# Reading a nanobody interface one mutation at a time

The target was a DUF5615 domain-containing protein from Bacteroidota.

Target sequence: MRTELLLDANLSWKSTAVLKRYFDDCFHVDCVNSLKVPAKDWEIWEYAKQHNLLMVINDSDFLNLLLIKGFPPKVILLKIGNQSKTTIENLLIKTKTQIEELQIAEEYGILEIIG

Starting nanobody, numbered sequentially along the chain: EVKLVESGGGLVQPGGSLRLSCAASGRIDSDSVMGWYRQTPGKQRDLVAGILNPHLTIYGDSVKGRFTISRDNTKNTVYLQMNSLKPEDTAVYYCAADRGGSFREDFFDYWGQGTQVTVSS

Computed backbone of the complex, before any changes:
């Protein structure tokens, strides 16, 4: 199964180029053609679900949707405070094995990365 | 050989809280996943929570937002803080460990004997 990330608006779109080297693909919500800028939370959720993308979010933005709708889409939740673009990229890269496991998991849909 | 011993179970009213502990004896390092599963009679085990390197956690959907897993590698111990308990949380809670760092249940090599949690008015 392909492991393709969708970065939420609060993360740097510049990280997509770096992360594409380690994952099968990486997109940013502000850079995909079918989403308006800014897109509504439910629109991002449905886009990720439709395209089988793993959402990468930092804190609360989608918490109510996570609690109500479950998965898919699969979610990587960054609970790390304010961190540099490079720190976030390195955390995702070193967690690649667990992210790939998340993509195929049937028992859970959220991987939390805690700082 | 790794042994896992759960504690902290008991009887609690709906809306109450409990904190489960799981102490590992033997060799478990920070690269191992530790987790909690629960089982009611006649049903298969359900994932509750898992943790790797105190920095990576997963939760089953039915407990998300109510339960918090944490880990103290200096004591080789994992904790499950259970808040807003419901009758549906009544089960035997098992601690489990996988030395290979996987969250998949079929990779867990070590299991505790379980601790009963009963949520009833």
């Amino acid at each position: 199964m392909r492991t393709e990330l969708l970065l939420d608006a609060n993360l740097s779109w510049k990280s997509t180029a770096v992360l594409k080297r380690y994952f099968d693909d990486c997109f940013h919500v502000d850079c995909v053609n079918s989403l308006k800028v800014p897109a509504k939370d439910w629109e991002i959720w449905e886009y990720a679900k439709q395209h089988n993308l793993l959402m990468v979010i930092n804190d609360s933005d989608f918490l109510n949707l996570l609690l109500i709708k479950g998965f898919p889409p699969k979610v990587i939740l960054l609970k790390i405070g304010n961190q540099s673009k490079t720190t976030i990229e390195n955390l995702l890269i070193k967690t690649k094995t667990q992210i790939e496991e998340l993509q195929i998991a049937e028992e859970y849909g959220i991987l939390e990365i805690i700082g | 050989e790794v042994k896992l011993v759960e504690s902290g179970g008991g009887l609690v009213q709906p809306g109450g809280s409990l904190r489960l502990s799981c102490a590992a004896s033997g060799r478990i390092d920070s690269d191992s996943v530790m987790g909690w599963y629960r089982q009611t009679p006649g049903k298969q085990r359900d994932l509750v929570a898992g943790i790797l390197n105190p920095h990576l956690t997963i939760y089953g959907d039915s407990v998300k937002g109510r339960f918090t897993i944490s880990r103290d590698n200096t004591k080789n111990t994992v904790y499950l803080q259970m808040n807003s308990l419901k009758p549906e949380d009544t089960a035997v809670y098992y601690c489990a460990a996988d030395r290979g760092g996987s969250f998949r249940e079929d990779f867990f090599d070590y299991w505790g004997q379980g601790t009963q949690v009963t949520v009833s008015s």

All structures and binding effects described here were computed, and none was measured.

## CDR3 and the target's glutamates

The first candidate carried E105N, in the nanobody's CDR3 loop, where Glu105 sat near another negative charge, the target's Glu107. The calculation strongly disfavored it, and no reliable binding pose emerged. Removing a repulsion might have been expected to help, so the contacts did not explain this result.

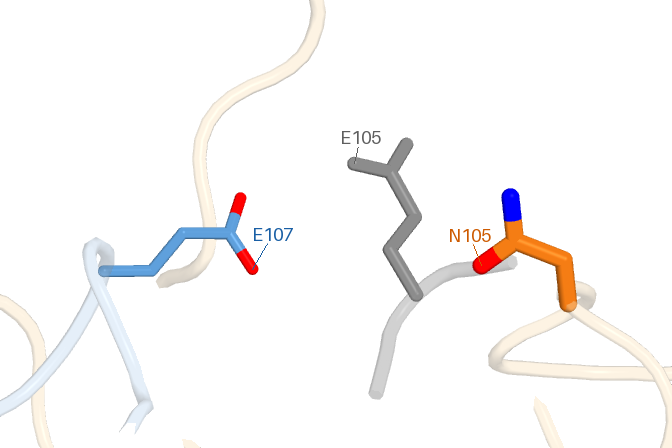
E105N overlaid on the earlier pose near target Glu107, with the old side chain gray, the new one orange and target residues blue. Only one of the repeated predictions is pictured each time, with dashes for its possible hydrogen bonds; only those that persist from model to model count as bonds in the text.

R104L replaced an arginine that lay against target Glu101 and hydrogen-bonded to it through the backbone. The modelled interaction got much weaker, and the nanobody could not be placed with confidence. Losing a long, positive side chain beside an acidic patch was a plausible cause.

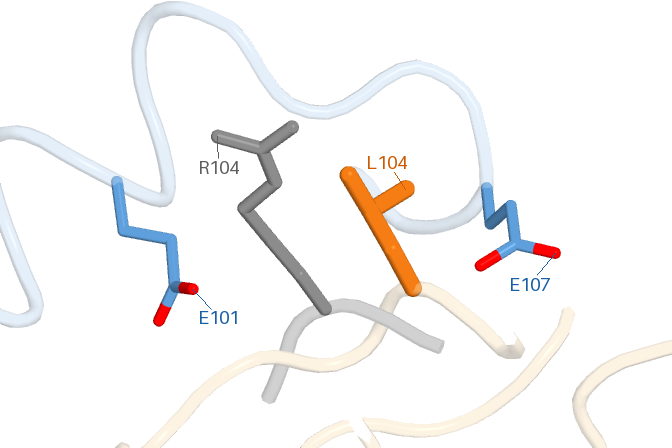
R104L overlaid on the earlier pose, with target Glu101 and Glu107.

The binder's Ser102 also hydrogen-bonded to target Glu101. With S102F, the design was far less likely to bind, by the model. Its pose was uncertain, perhaps because phenylalanine brought much more bulk and no hydroxyl to offer the glutamate.

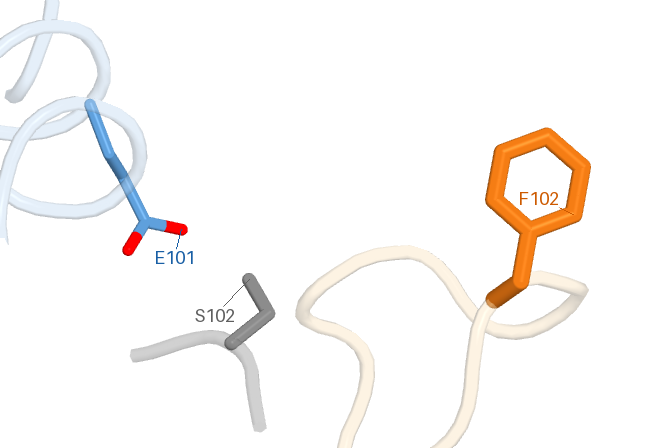
S102F overlaid on the earlier pose, beside target Glu101.

F103S removed a ring that rested on target Gln98 and Tyr108, at a position whose backbone bonded to target Glu101. This candidate was heavily disfavored by the calculation and gave no dependable complex. Serine can make the same backbone bond, which suggested that the ring's packing mattered.

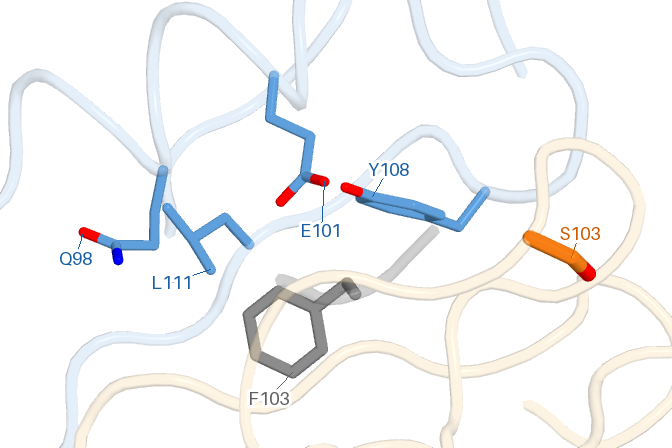
F103S overlaid on the earlier pose, among target Gln98, Glu101, Tyr108 and Leu111.

## CDR2 between helix and strand

In CDR2, L56I altered a leucine that touched Thr95 and Gln98 on a target helix and Ile113 on a target strand. The modelled interaction got stronger, and this candidate became the running best. Ile56 kept the Thr95 contact but exchanged the others for target Leu111. Branching closer to the backbone may have fitted this spot better while keeping it nonpolar.

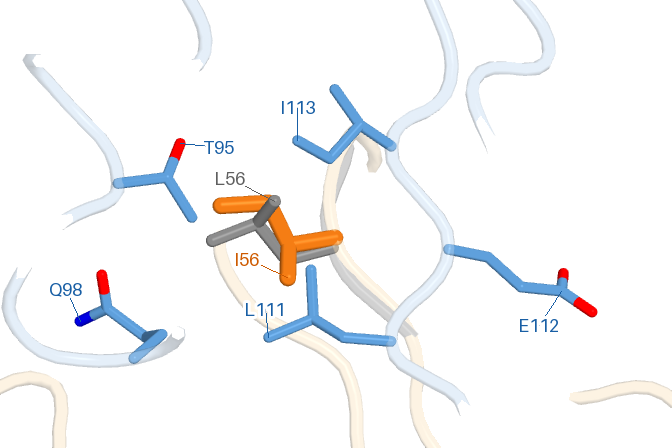
L56I with target Thr95, Gln98, Leu111 and Ile113.

With Ile56 in place, H55K changed a histidine that paired backbone to backbone with target Ile114 and also bonded to that residue's backbone through its side chain. The calculation disfavored the swap. Lys55 preserved the backbone pairing and leaned on Ile114, but the side-chain hydrogen bond was gone, a likely source of the penalty.

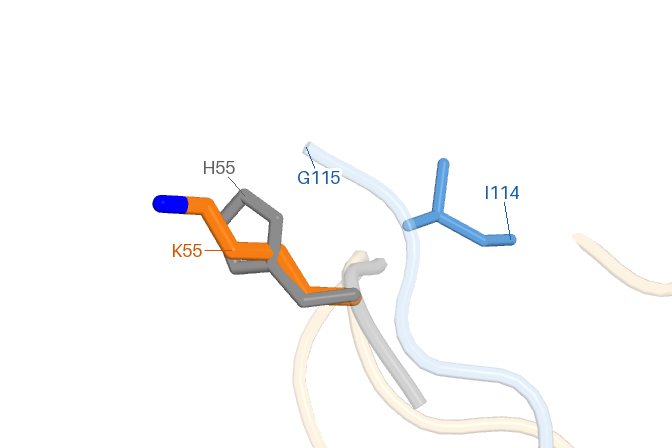
H55K beside target Ile114 and Gly115.

H55G removed the same histidine's side chain altogether. By the model, binding became much less likely than for the running best, with no trustworthy pose. Glycine could offer target Ile114 no side-chain bond, and its flexibility may also have loosened the backbone pairing.

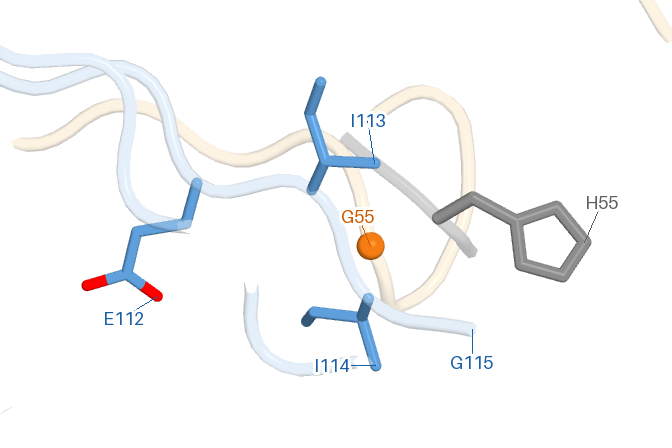
H55G overlaid on the earlier pose, along target Glu112 to Gly115.

## In and around the CDR3 and CDR2 contacts

R104N put a small polar residue where the binder's Arg104 still lay against target Glu101. The modelled interaction weakened sharply, leaving the pose unresolved. Since both leucine and asparagine fared poorly here, arginine's reach or charge seemed to matter more than polarity alone.

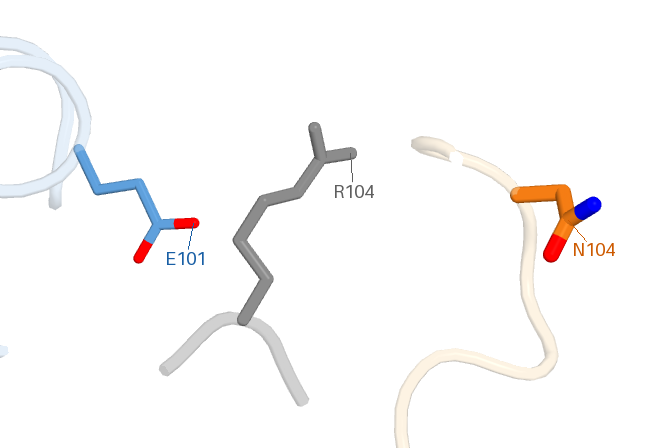
R104N overlaid on the earlier pose, beside target Glu101.

D98Q changed the nanobody's Asp98, a CDR3 residue with no consistent target contact. It was favored by the calculation and joined L56I in the running best. The new glutamine made no lasting contact either, so the interface offered no direct explanation. An effect on loop shape, or less negative charge near an acidic site, was possible.

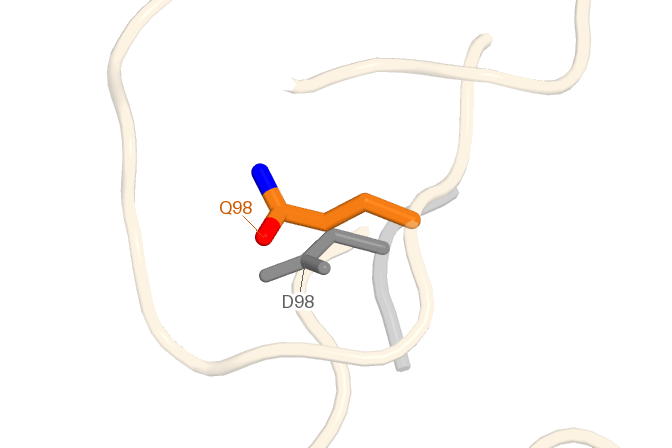
D98Q, with no target residue close enough to draw.

Back in CDR2, I58Y enlarged an isoleucine that sat against target Tyr108. The model rated this candidate far less likely to bind and found no convincing arrangement for it. The space may have been shaped for a branched aliphatic side chain and too tight for a ring.

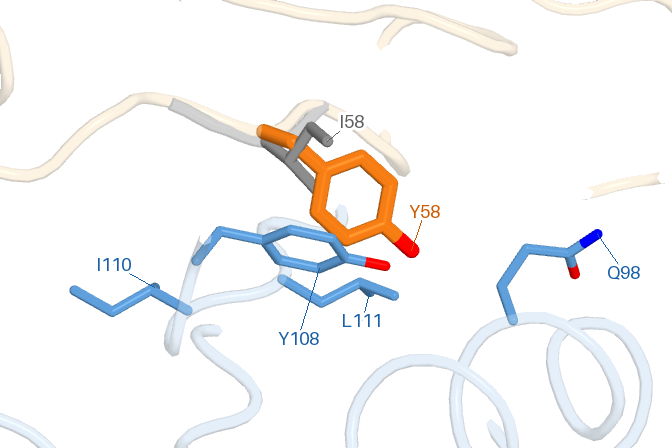
I58Y overlaid on the earlier pose, with target Gln98, Tyr108, Ile110 and Leu111.

G101P replaced a CDR3 glycine whose backbone hydrogen-bonded to target Gln98. The modelled interaction became far weaker. The nanobody shifted, Pro101 only grazed target Asp41, and the binder's Ile56 lost touch with target Thr95. Proline restricts the backbone and lacks an amide hydrogen, and either feature could have disrupted the loop's fit.

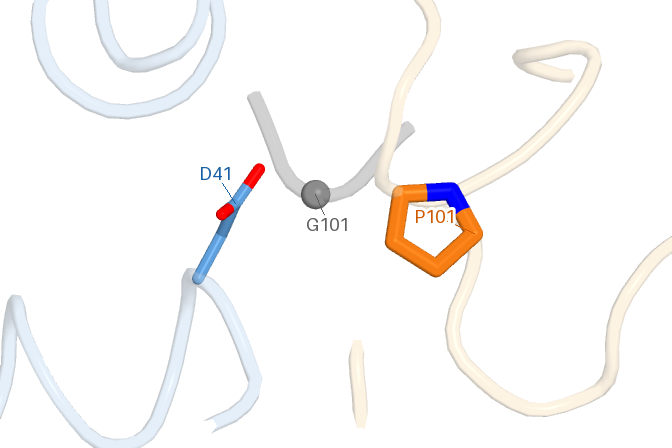
G101P near target Asp41, with the old binder overlaid on the new pose.

## CDR2 along the target strand

I56D introduced a negative charge where the binder's Ile56 met target Thr95 and Leu111. The calculation disfavored it by a wide margin, and no clear pose remained. Burying a carboxylate against largely nonpolar surface probably cost too much.

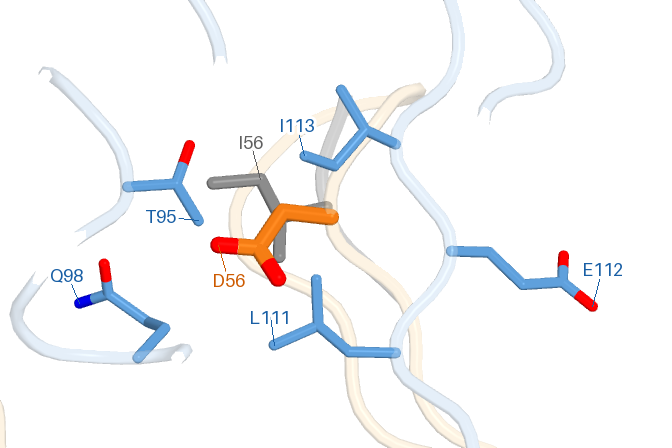
I56D overlaid on the earlier pose, with target Thr95, Gln98 and Leu111 to Ile113.

T57A trimmed a threonine that hydrogen-bonded to target Glu112 through both backbone and side chain. This candidate was more likely to bind, by the model, and the running best now carried T57A alongside L56I and D98Q. Ala57 retained only the backbone pairing. The hydroxyl was apparently dispensable, though the contacts did not show why removing it helped.

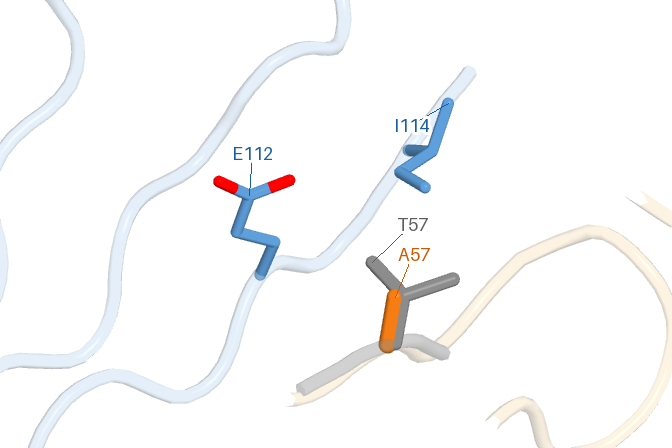
T57A beside target Glu112 and Ile114.

I58A shortened the neighboring isoleucine, which in this running best touched target Tyr108 and Leu111. A much weaker modelled interaction followed, without a reliable pose. Alanine probably left a gap, and together with the tyrosine result it pointed to a need for intermediate size.

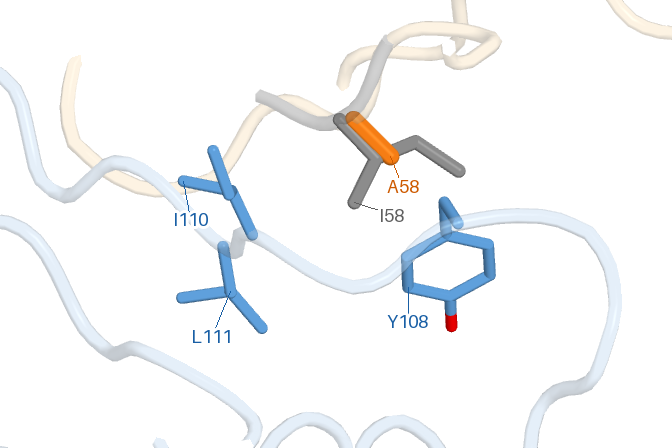
I58A overlaid on the earlier pose, with target Tyr108, Ile110 and Leu111.

## The far end of CDR3

F107A removed the ring of the nanobody's Phe107, which had no persistent contact with the target. The modelled interaction was essentially unchanged, and the mutation was not carried forward. Ala107 likewise had no regular partner, suggesting that this ring contributed little to the interface.

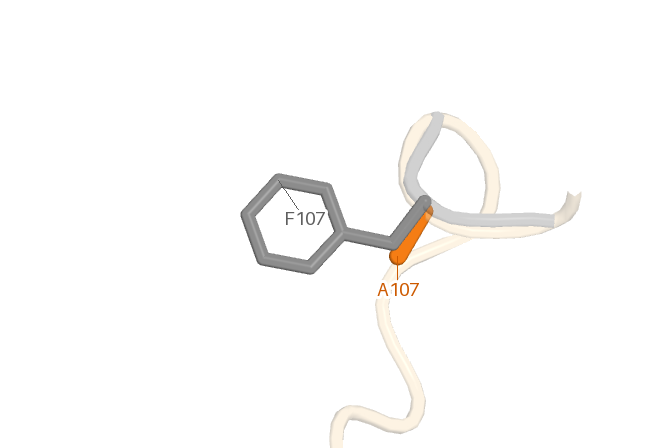
F107A, with no target residue close enough to draw.

## Size and charge in CDR2

I56Y placed an aromatic ring where the binder's Ile56 nestled against target Thr95 and Leu111. It was strongly disfavored by the calculation, which could not settle on a complex. Tyrosine was probably too large for a site that accommodated leucine and isoleucine.

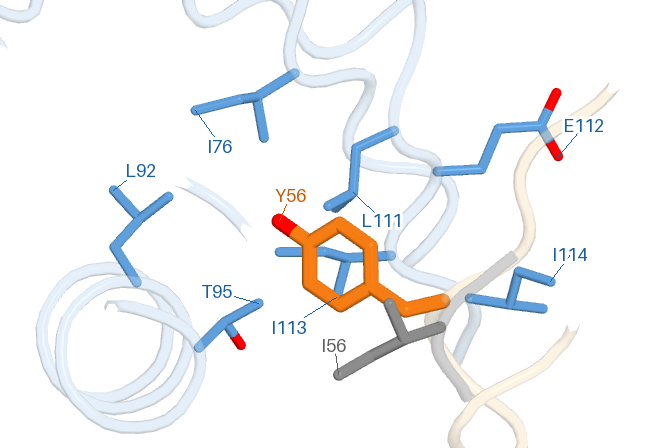
I56Y overlaid on the earlier pose, with target Ile76, Leu92, Thr95 and Leu111 to Ile114.

I56K offered the same target residues, Thr95 and Leu111, a long, positive side chain. By the model, binding was much less likely, and the pose was again uncertain. With both charges and a large ring disfavored, this position appeared to need a compact hydrocarbon.

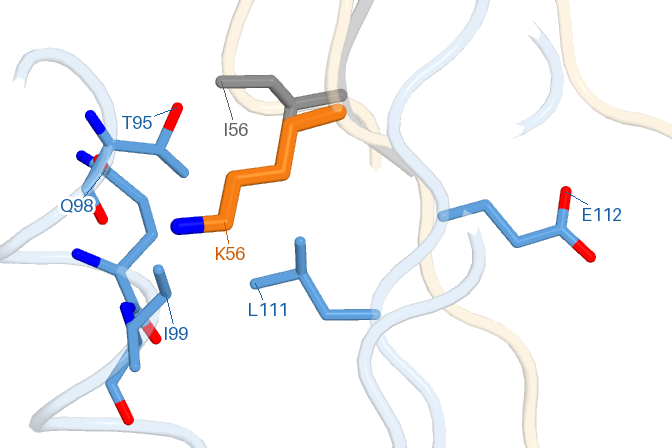
I56K overlaid on the earlier pose, with target Thr95, Gln98, Ile99 and Leu111.

Y59R replaced a CDR2 tyrosine that lay against target Glu112. The modelled interaction got far weaker. Arg59 formed a salt bridge with Glu112 and touched target Ile110, but it also came near the positive charge of target Lys79. Elsewhere, the binder's Ile56 lost target Leu111, its Phe103 lost target Gln98, and its Lys64 traded packing against target Leu67 for a hydrogen bond to that residue's backbone. Repulsion and lost packing probably outweighed the new salt bridge.

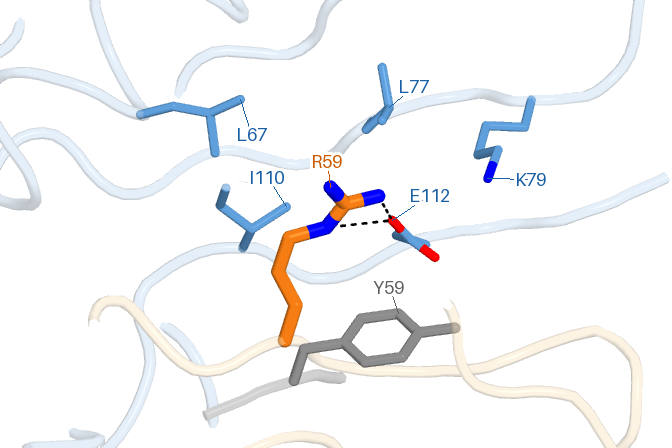
Y59R among target Leu67, Leu77, Lys79, Ile110 and Glu112.

## The whole interface

The best design overall combined L56I, D98Q and T57A. The calculation favored it far above the start and predicted its interface with confidence.

Final sequence: EVKLVESGGGLVQPGGSLRLSCAASGRIDSDSVMGWYRQTPGKQRDLVAGILNPHIAIYGDSVKGRFTISRDNTKNTVYLQMNSLKPEDTAVYYCAAQRGGSFREDFFDYWGQGTQVTVSS

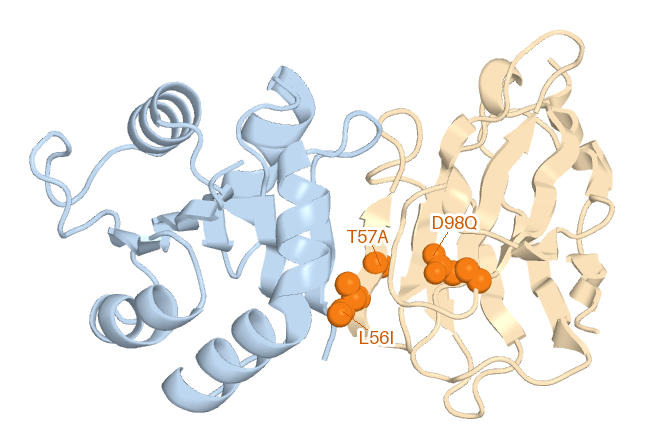
The final complex, with the target pale blue, the binder pale orange and the side chains that differ from the start as orange spheres.

Against this target, the predictions favored a CDR2 that paired its backbone with the target strand, binder position 55 with Ile114 and position 57 with Glu112. Histidine was the best residue tried at 55, where its side chain added a hydrogen bond, and alanine was preferred to threonine at 57. Binder positions 56 and 58 did best with a medium, branched, nonpolar side chain: Ile56 against target Thr95 and Leu111, and Ile58 against target Tyr108 and Leu111. Tyrosine was preferred to arginine at binder position 59.

In CDR3, the predictions favored keeping the residues that met the target helix: a flexible Gly101 bonded to target Gln98, a small polar Ser102 bonded to target Glu101, and an aromatic Phe103 touching both. The binder's Arg104 and Glu105 were also worth keeping, although neither was a steady contact in the final complex, and glutamine was preferred to aspartate at binder position 98. The binder's Leu47, Leu52, Asp61 and Lys64 completed the interface but were never varied.

By the model, the things to avoid in the binder were charge or a large ring at 56, a much larger or smaller residue at 58, loss of the histidine at 55, and positive charge at 59 near target Lys79. In CDR3 they were proline at 101, bulk at 102 and loss of the ring at 103.